Biochemist: The target is CpcD, from Cyanobacteriota.

Target sequence: MFQSPEGEHSSSQFRLPSYRPDQLCHILLGDYSAVVGAINRMEVLGYCDRTAWIKPIATGRSGEYISVMSRRLGRPDT

Starting minibinder sequence: SNTGEVAIYERPAPAKPDDADIEAVADDFAAKYGLKKENLIILDAKLVKDDKGKPRLRLRILSFTYDDN

Here is the predicted structure of the unmutated complex.
Amino acid sequence: MFQSPEGEHSSSQFRLPSYRPDQLCHILLGDYSAVVGAINRMEVLGYCDRTAWIKPIATGRSGEYISVMSRRLGRPDT
Amino acid sequence: SNTGEVAIYERPAPAKPDDADIEAVADDFAAKYGLKKENLIILDAKLVKDDKGKPRLRLRILSFTYDDN
């Protein structure tokens, strides 16, 4: 069993994207307002534009949302 | 630009699936839609039953695409 004693709600089978050495994958996981607030705050701080993130999407667990953004790191031609 | 889509994908499963069974469903999804496995996040994995009571794995999969340029 893939650790699903909880019945209907998701197990701990949340799987991260594969490691990629030229990128930093950012994942926000939490309540909708918290995810949106973090995205907005990072834009205010000048880290990245809000549009770099996918629109927050419900994970299927009650009240839980996810957004993802990947940023390139020091590639040889940059 | 980054884009994301969520899909529900179901496949037949043993009555007590393990991590390898879940991975196989995700691999099948990636192969079917021509996606890279590294661009998938499994949001939820449930053991469900079809109309005949047979076990199935139902995955909620976030796939994302980002522009390399």

All structures and binding outcomes here are computed predictions, and none comes from an experiment.

What does changing binder Thr3 to Val do?

Structural biologist: It is computed to be neutral, so the starting design remains the template, the best so far. Either side chain in this loop only grazes target Ile54, suggesting that the hydroxyl matters little.

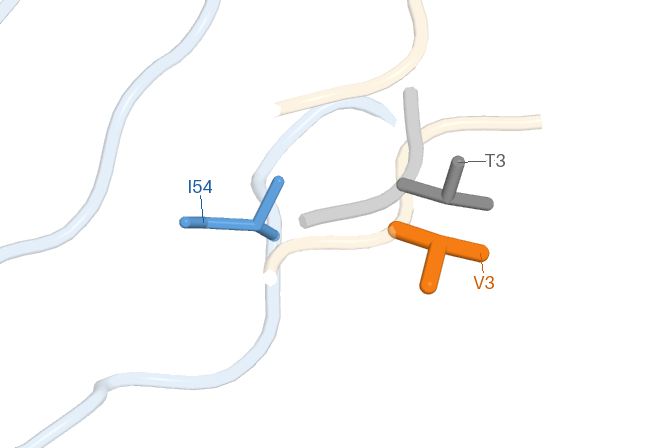
Thr3 to Val beside target Ile54, with the old side chain gray, the new one orange and the target blue. Only one of the repeated predictions is pictured each time, with dashes for its possible hydrogen bonds; the text counts only contacts that most of the models share.

Biochemist: And Gly4 to Leu, in the binder's first strand?

Structural biologist: That is expected to hurt. Glycine lightly touches target Ile54, and with leucine the binder cannot be placed reliably. There may be no room for a bulky side chain.

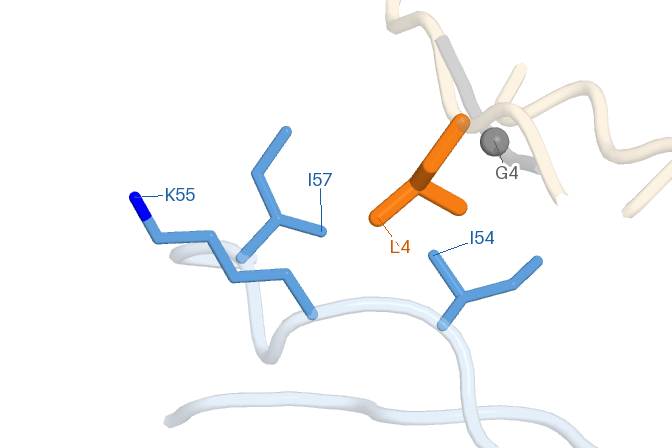
Gly4 to Leu, with target Ile54, Lys55 and Ile57.

Biochemist: What about Glu38 to Pro with Asp44 to Asn?

Structural biologist: The pair is expected to make little difference and is not kept. In the loop, proline retains glutamate's contact with target Ser18 and adds Arg20. Binder position 44, in the second strand, stays at the interface's fringe.

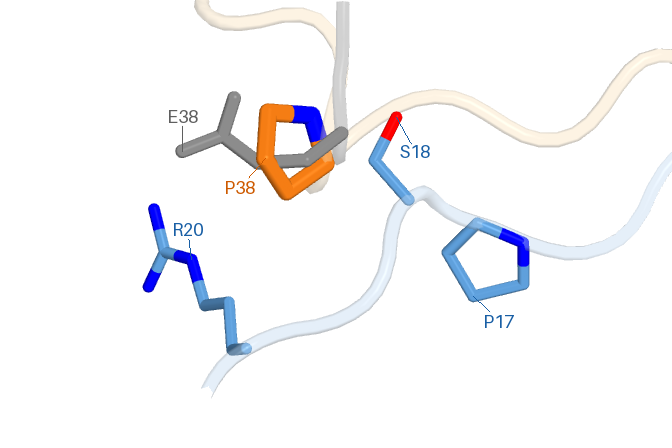
Glu38 to Pro, with target Pro17, Ser18 and Arg20.

Biochemist: Lys16 to Tyr with Leu43 to Trp?

Structural biologist: This candidate is computed to be unfavorable, with no dependable binding arrangement. Binder Lys16 has no lasting target contact, whereas Leu43, in the second strand, rests against target Thr59 and Ile66. Tryptophan may overfill that site, though neither mutation is isolated.

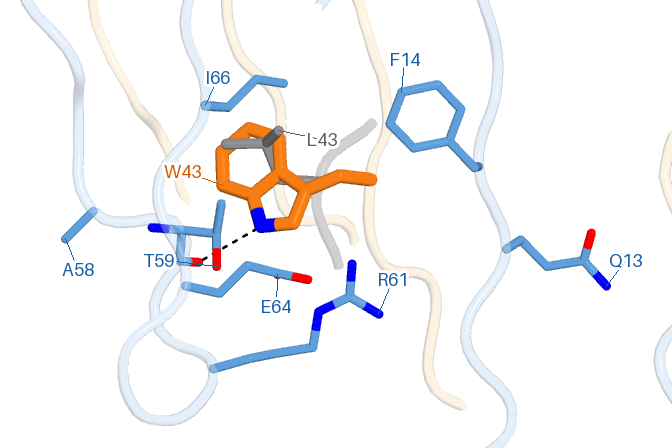
Leu43 to Trp, with target residues including Phe14, Thr59 and Ile66.

Biochemist: How do Pro17 to Lys and Arg60 to Val fare together?

Structural biologist: They are computed to be neutral, so the template stands. The loop's new lysine hydrogen-bonds to the backbone of target Ser11, while valine gives up arginine's marginal contact with target Ala58, Thr59 and Gly60. The binder also repositions.

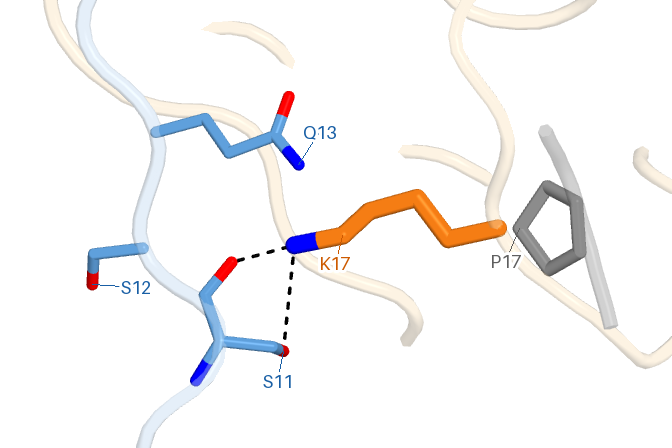
Pro17 to Lys near target Ser11, Ser12 and Gln13, with the old binder overlaid on the new pose.

Biochemist: And Glu38 to Ala with Leu47 to Val?

Structural biologist: These are expected to help, and both enter the template. Binder position 38 trades target Ser18 for Arg20, and position 47, in the second strand, stops brushing target Phe2. Binder Ile22 now meets target Arg15, and binder Asp19 forms a salt bridge with it. That bridge also appears in neutral candidates, so it is an incomplete explanation, and neither mutation can be credited alone.

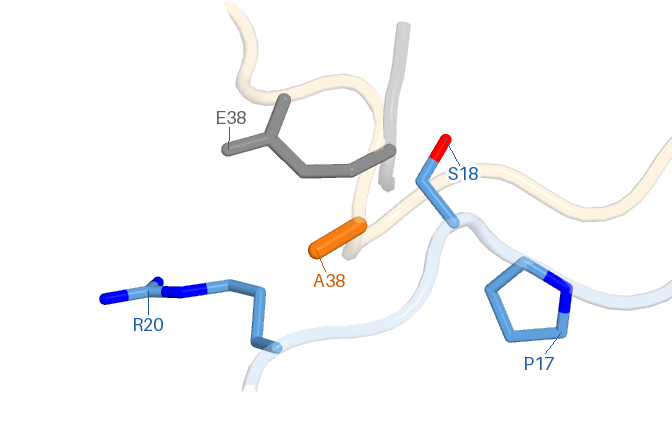
Glu38 to Ala, with target Pro17, Ser18 and Arg20.

Biochemist: What about Arg60 to Ala, in the third strand?

Structural biologist: No real change is expected, and arginine stays. Alanine loses the hydrogen bond that the current template makes to the backbone of target Thr59, so that bond seems dispensable.

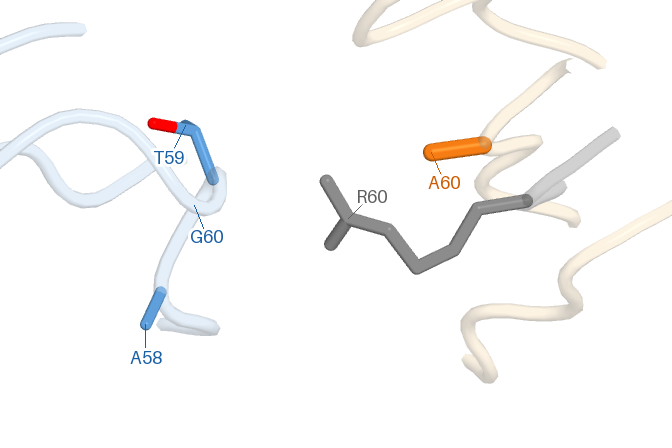
Arg60 to Ala, with target Ala58, Thr59 and Gly60.

Biochemist: Leu43 to Ser?

Structural biologist: It is expected to hurt badly. The template's leucine nestles against target Phe14 and Ile66, and serine leaves no trustworthy model of the complex. A small polar side chain probably cannot cover that hydrophobic patch.

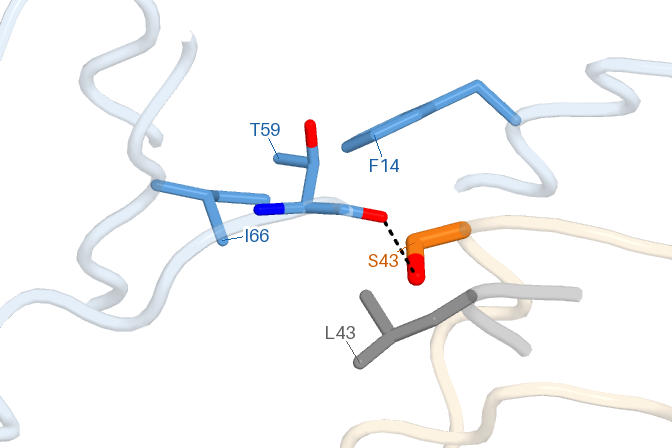
Leu43 to Ser, with target Phe14, Thr59 and Ile66.

Biochemist: What does Lys36 to Glu do?

Structural biologist: This loop mutation is computed to be favorable and is carried forward. Lysine puts a positive charge near target Arg20, whereas glutamate forms a salt bridge with it, so relieving repulsion plausibly contributes. Binder Lys37 also gains a backbone hydrogen bond with target Ser18, and binder Tyr66 reaches target Arg72.

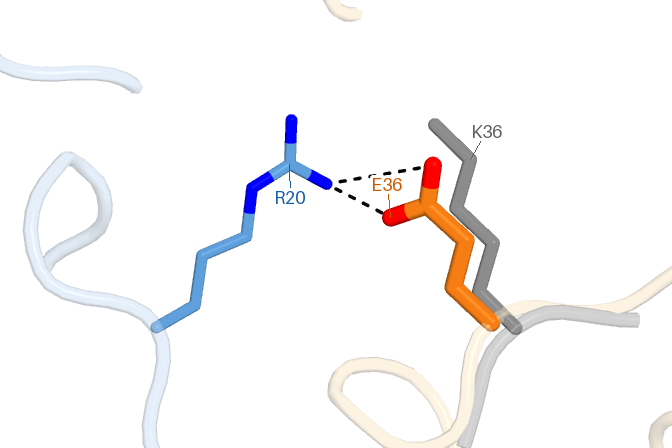
Lys36 to Glu, with target Arg20.

Biochemist: And Phe64 to Met, in the third strand?

Structural biologist: That is computed to be strongly unfavorable. Both side chains contact target Val68, but the newly acquired contacts of binder Lys37 and Tyr66 disappear, although other hydrogen bonds form. A rigid ring may seat the binder better than flexible methionine.

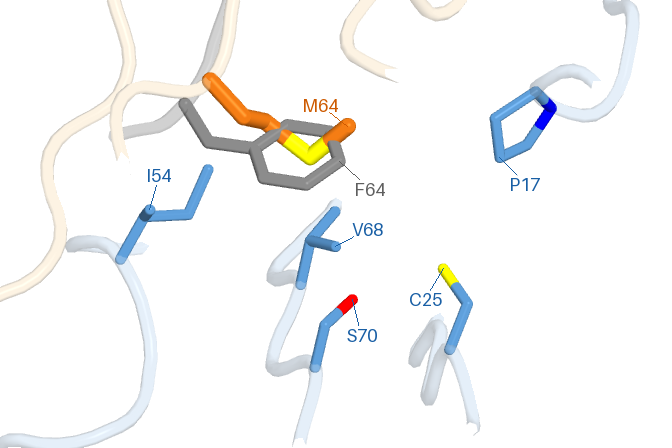
Phe64 to Met, with target residues including Pro17, Cys25 and Val68.

Biochemist: What about Leu40 to Val with Phe64 to Ile?

Structural biologist: Together they are expected to hurt. Binder position 40 still skims target Pro17, and isoleucine still meets target Val68. However, the binder moves, and its Ile41 loses target Ile27 and Ile66. This fits a preference for phenylalanine, though valine may share responsibility.

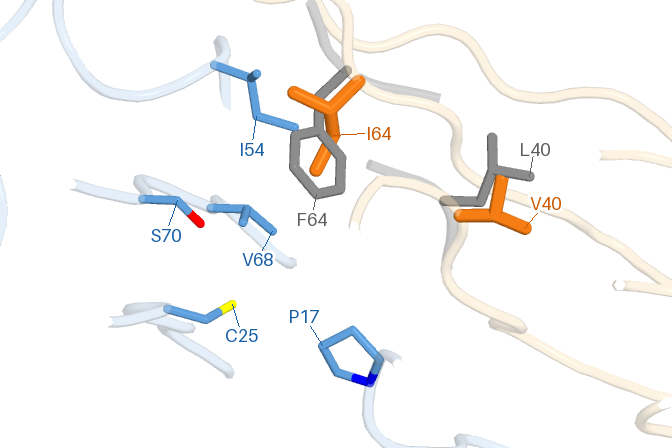
Phe64 to Ile and Leu40 to Val, with target residues including Pro17 and Val68.

Biochemist: Asp68 to Trp, in the binder's tail?

Structural biologist: This one is expected to help, and it joins the template. Aspartate has no stable partner, while tryptophan lies against target Arg72, and its broad aromatic face probably suits arginine. Binder Phe64 adds target Pro17 and Cys25. The salt bridge from binder Glu36 to target Arg20 is lost, so that particular pairing appears optional.

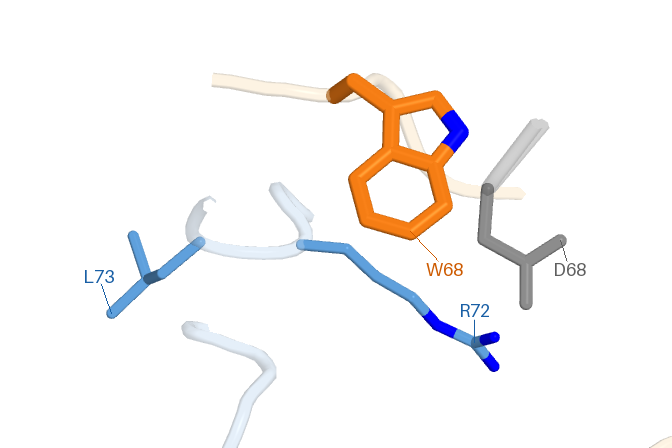
Asp68 to Trp near target Arg72 and Leu73, with the old binder overlaid on the new pose.

Biochemist: How about Asp18 to Phe?

Structural biologist: It is computed to be highly unfavorable. Neither loop residue holds a target contact, so direct contacts do not explain it. Elsewhere, binder Phe64 loses target Pro17, and binder Tyr66 loses its hydrogen bond to target Arg72, suggesting an indirect effect.

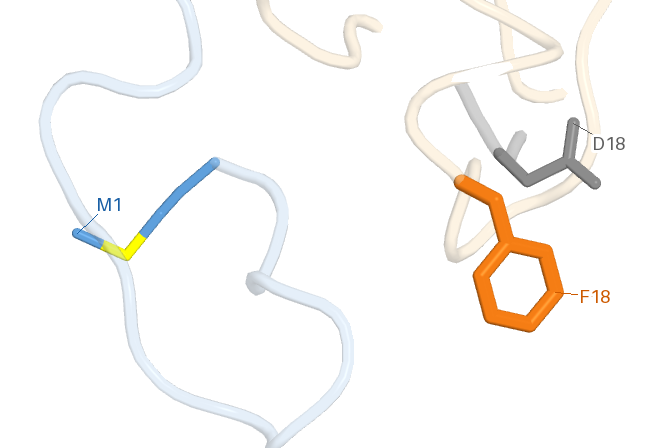
Asp18 to Phe, with target Met1.

Biochemist: And Asn2 to Ile with Ile22 to Val?

Structural biologist: That candidate is expected to hurt greatly. Binder position 2 exchanges a hydrogen bond to the backbone of target Ala52 for wider packing across target Ala52, Trp53 and Ile54. In the binder's helix, Val22 still reaches target Arg15. The lost bond or the shorter helix residue could matter, but their effects cannot be separated.

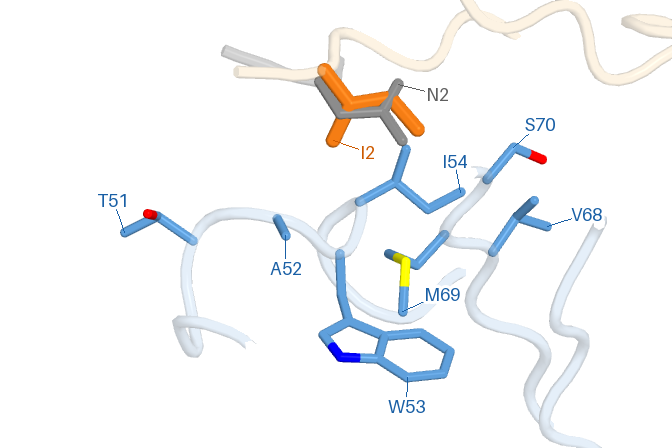
Asn2 to Ile, with target residues including Ala52, Trp53 and Ile54.

Biochemist: What does Asp44 to Lys do?

Structural biologist: The charge reversal is computed to be very unfavorable. Both residues only brush target Gln13, with lysine also skimming Gly60. Binder Glu36 loses the template's salt bridge to target Arg72 while regaining Arg20, and binder Lys37 loses its bond to target Ser18. Added positive charge may suit this arginine-rich surface poorly.

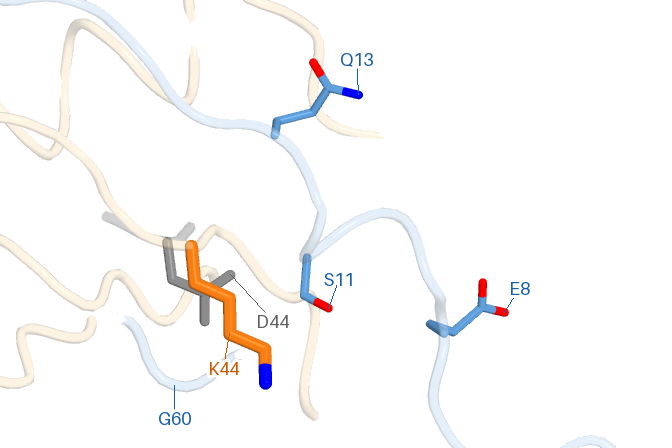
Asp44 to Lys, with target Glu8, Ser11, Gln13 and Gly60.

Biochemist: Lys37 to Asn?

Structural biologist: It is expected to hurt. The loop's backbone hydrogen bond with target Ser18 survives, so the local contact offers no explanation. Farther away, binder Asn2 parts from target Ile54, and binder Ala45 from target Gln13.

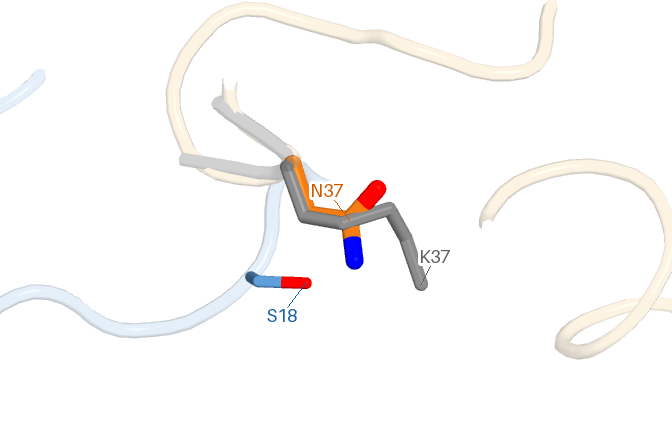
Lys37 to Asn, with target Ser18.

Biochemist: What about Asp18 to Ser with Ile41 to Tyr?

Structural biologist: These are expected to hurt severely, and no reliable placement emerges. Binder Ile41, in the second strand, fits among target Phe14, Pro17, Ile27 and Ile66, where tyrosine may be too large. Yet binder Asp18 is sensitive to replacement despite lacking target contacts, so either mutation could be responsible.

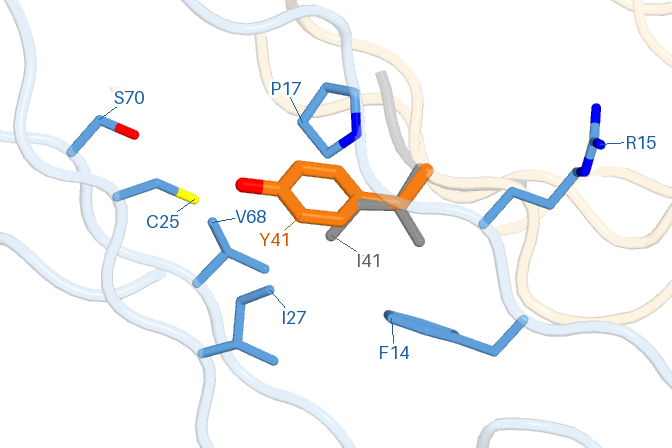
Ile41 to Tyr, with target residues including Phe14, Pro17 and Ile27.

Biochemist: And Ile42 to Trp, in that same strand?

Structural biologist: That is computed to be strongly unfavorable. Tryptophan preserves both the backbone hydrogen bond and the packing with target Arg15, but binder Ile22 loses that arginine. The larger ring may crowd the binder's helix away.

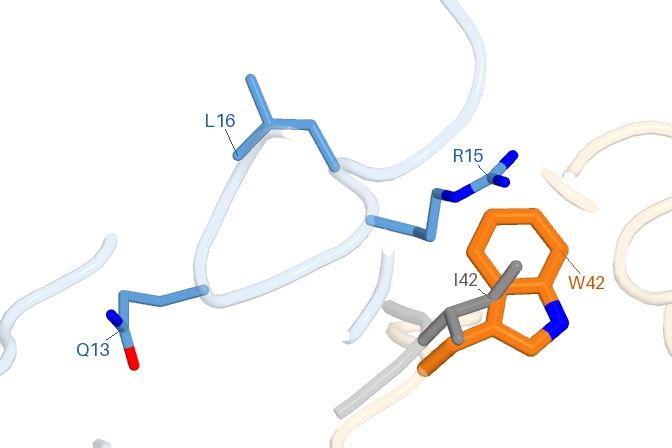
Ile42 to Trp, with target Gln13, Arg15 and Leu16.

Biochemist: How do Val6 to Thr and Glu23 to Asp fare?

Structural biologist: The pair is computed to be favorable, and both are kept. In the first strand, threonine meets target Ile57 as the similarly shaped valine does. In the helix, the shorter aspartate gives up glutamate's salt bridge to target Arg15. Binder Asn2 moves its packing from target Ile54 to Ala52. These contacts do not readily explain the gain.

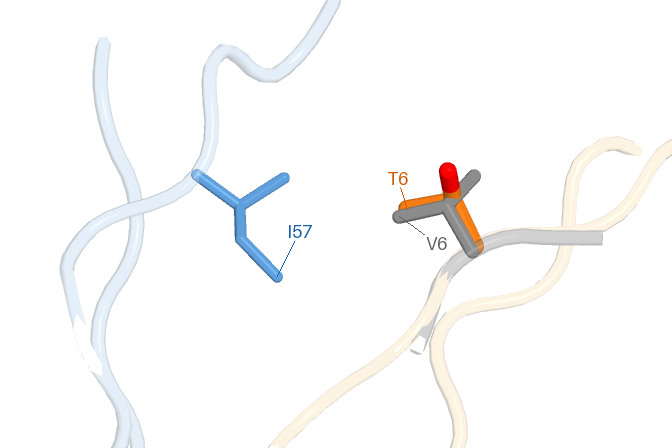
Val6 to Thr, with target Ile57.

Biochemist: Which design is best overall?

Structural biologist: That candidate, which is predicted to bind far better than the start. It carries Val6 to Thr, Glu23 to Asp, Lys36 to Glu, Glu38 to Ala, Leu47 to Val and Asp68 to Trp.

Final sequence: SNTGETAIYERPAPAKPDDADIDAVADDFAAKYGLEKANLIILDAKVVKDDKGKPRLRLRILSFTYDWN

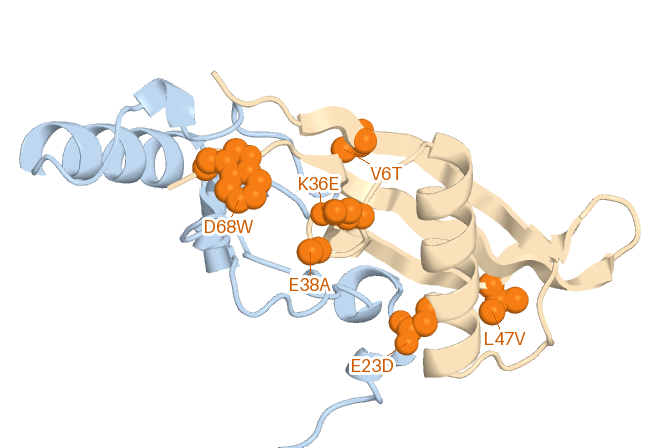
The final complex, with the target pale blue, the binder pale orange and side chains that differ from the start as orange spheres.

Biochemist: What does this target want from a binder?

Structural biologist: The predictions favor a closely fitted hydrophobic center. Binder Ile41, Leu43 and Leu62 supply medium-sized aliphatic side chains around target Ile66, while binder Phe64 sets a ring against target Pro17, Cys25 and Val68. Binder Ile42 pairs its backbone with target Arg15, which binder Asp19 and Ile22 also engage.

Around that center, they favor glutamate at binder position 36 and tryptophan at 68, both facing target arginine. Ala38 with Val47, and Thr6 with Asp23, are supported only as pairs. The predictions argue against bulk at binder positions 4 and 42, and possibly 41 and 43, as well as serine at 43 and lysine at 44. They also favor keeping binder Phe64, Asp18 and Lys37 and, less certainly, Asn2 and Ile22.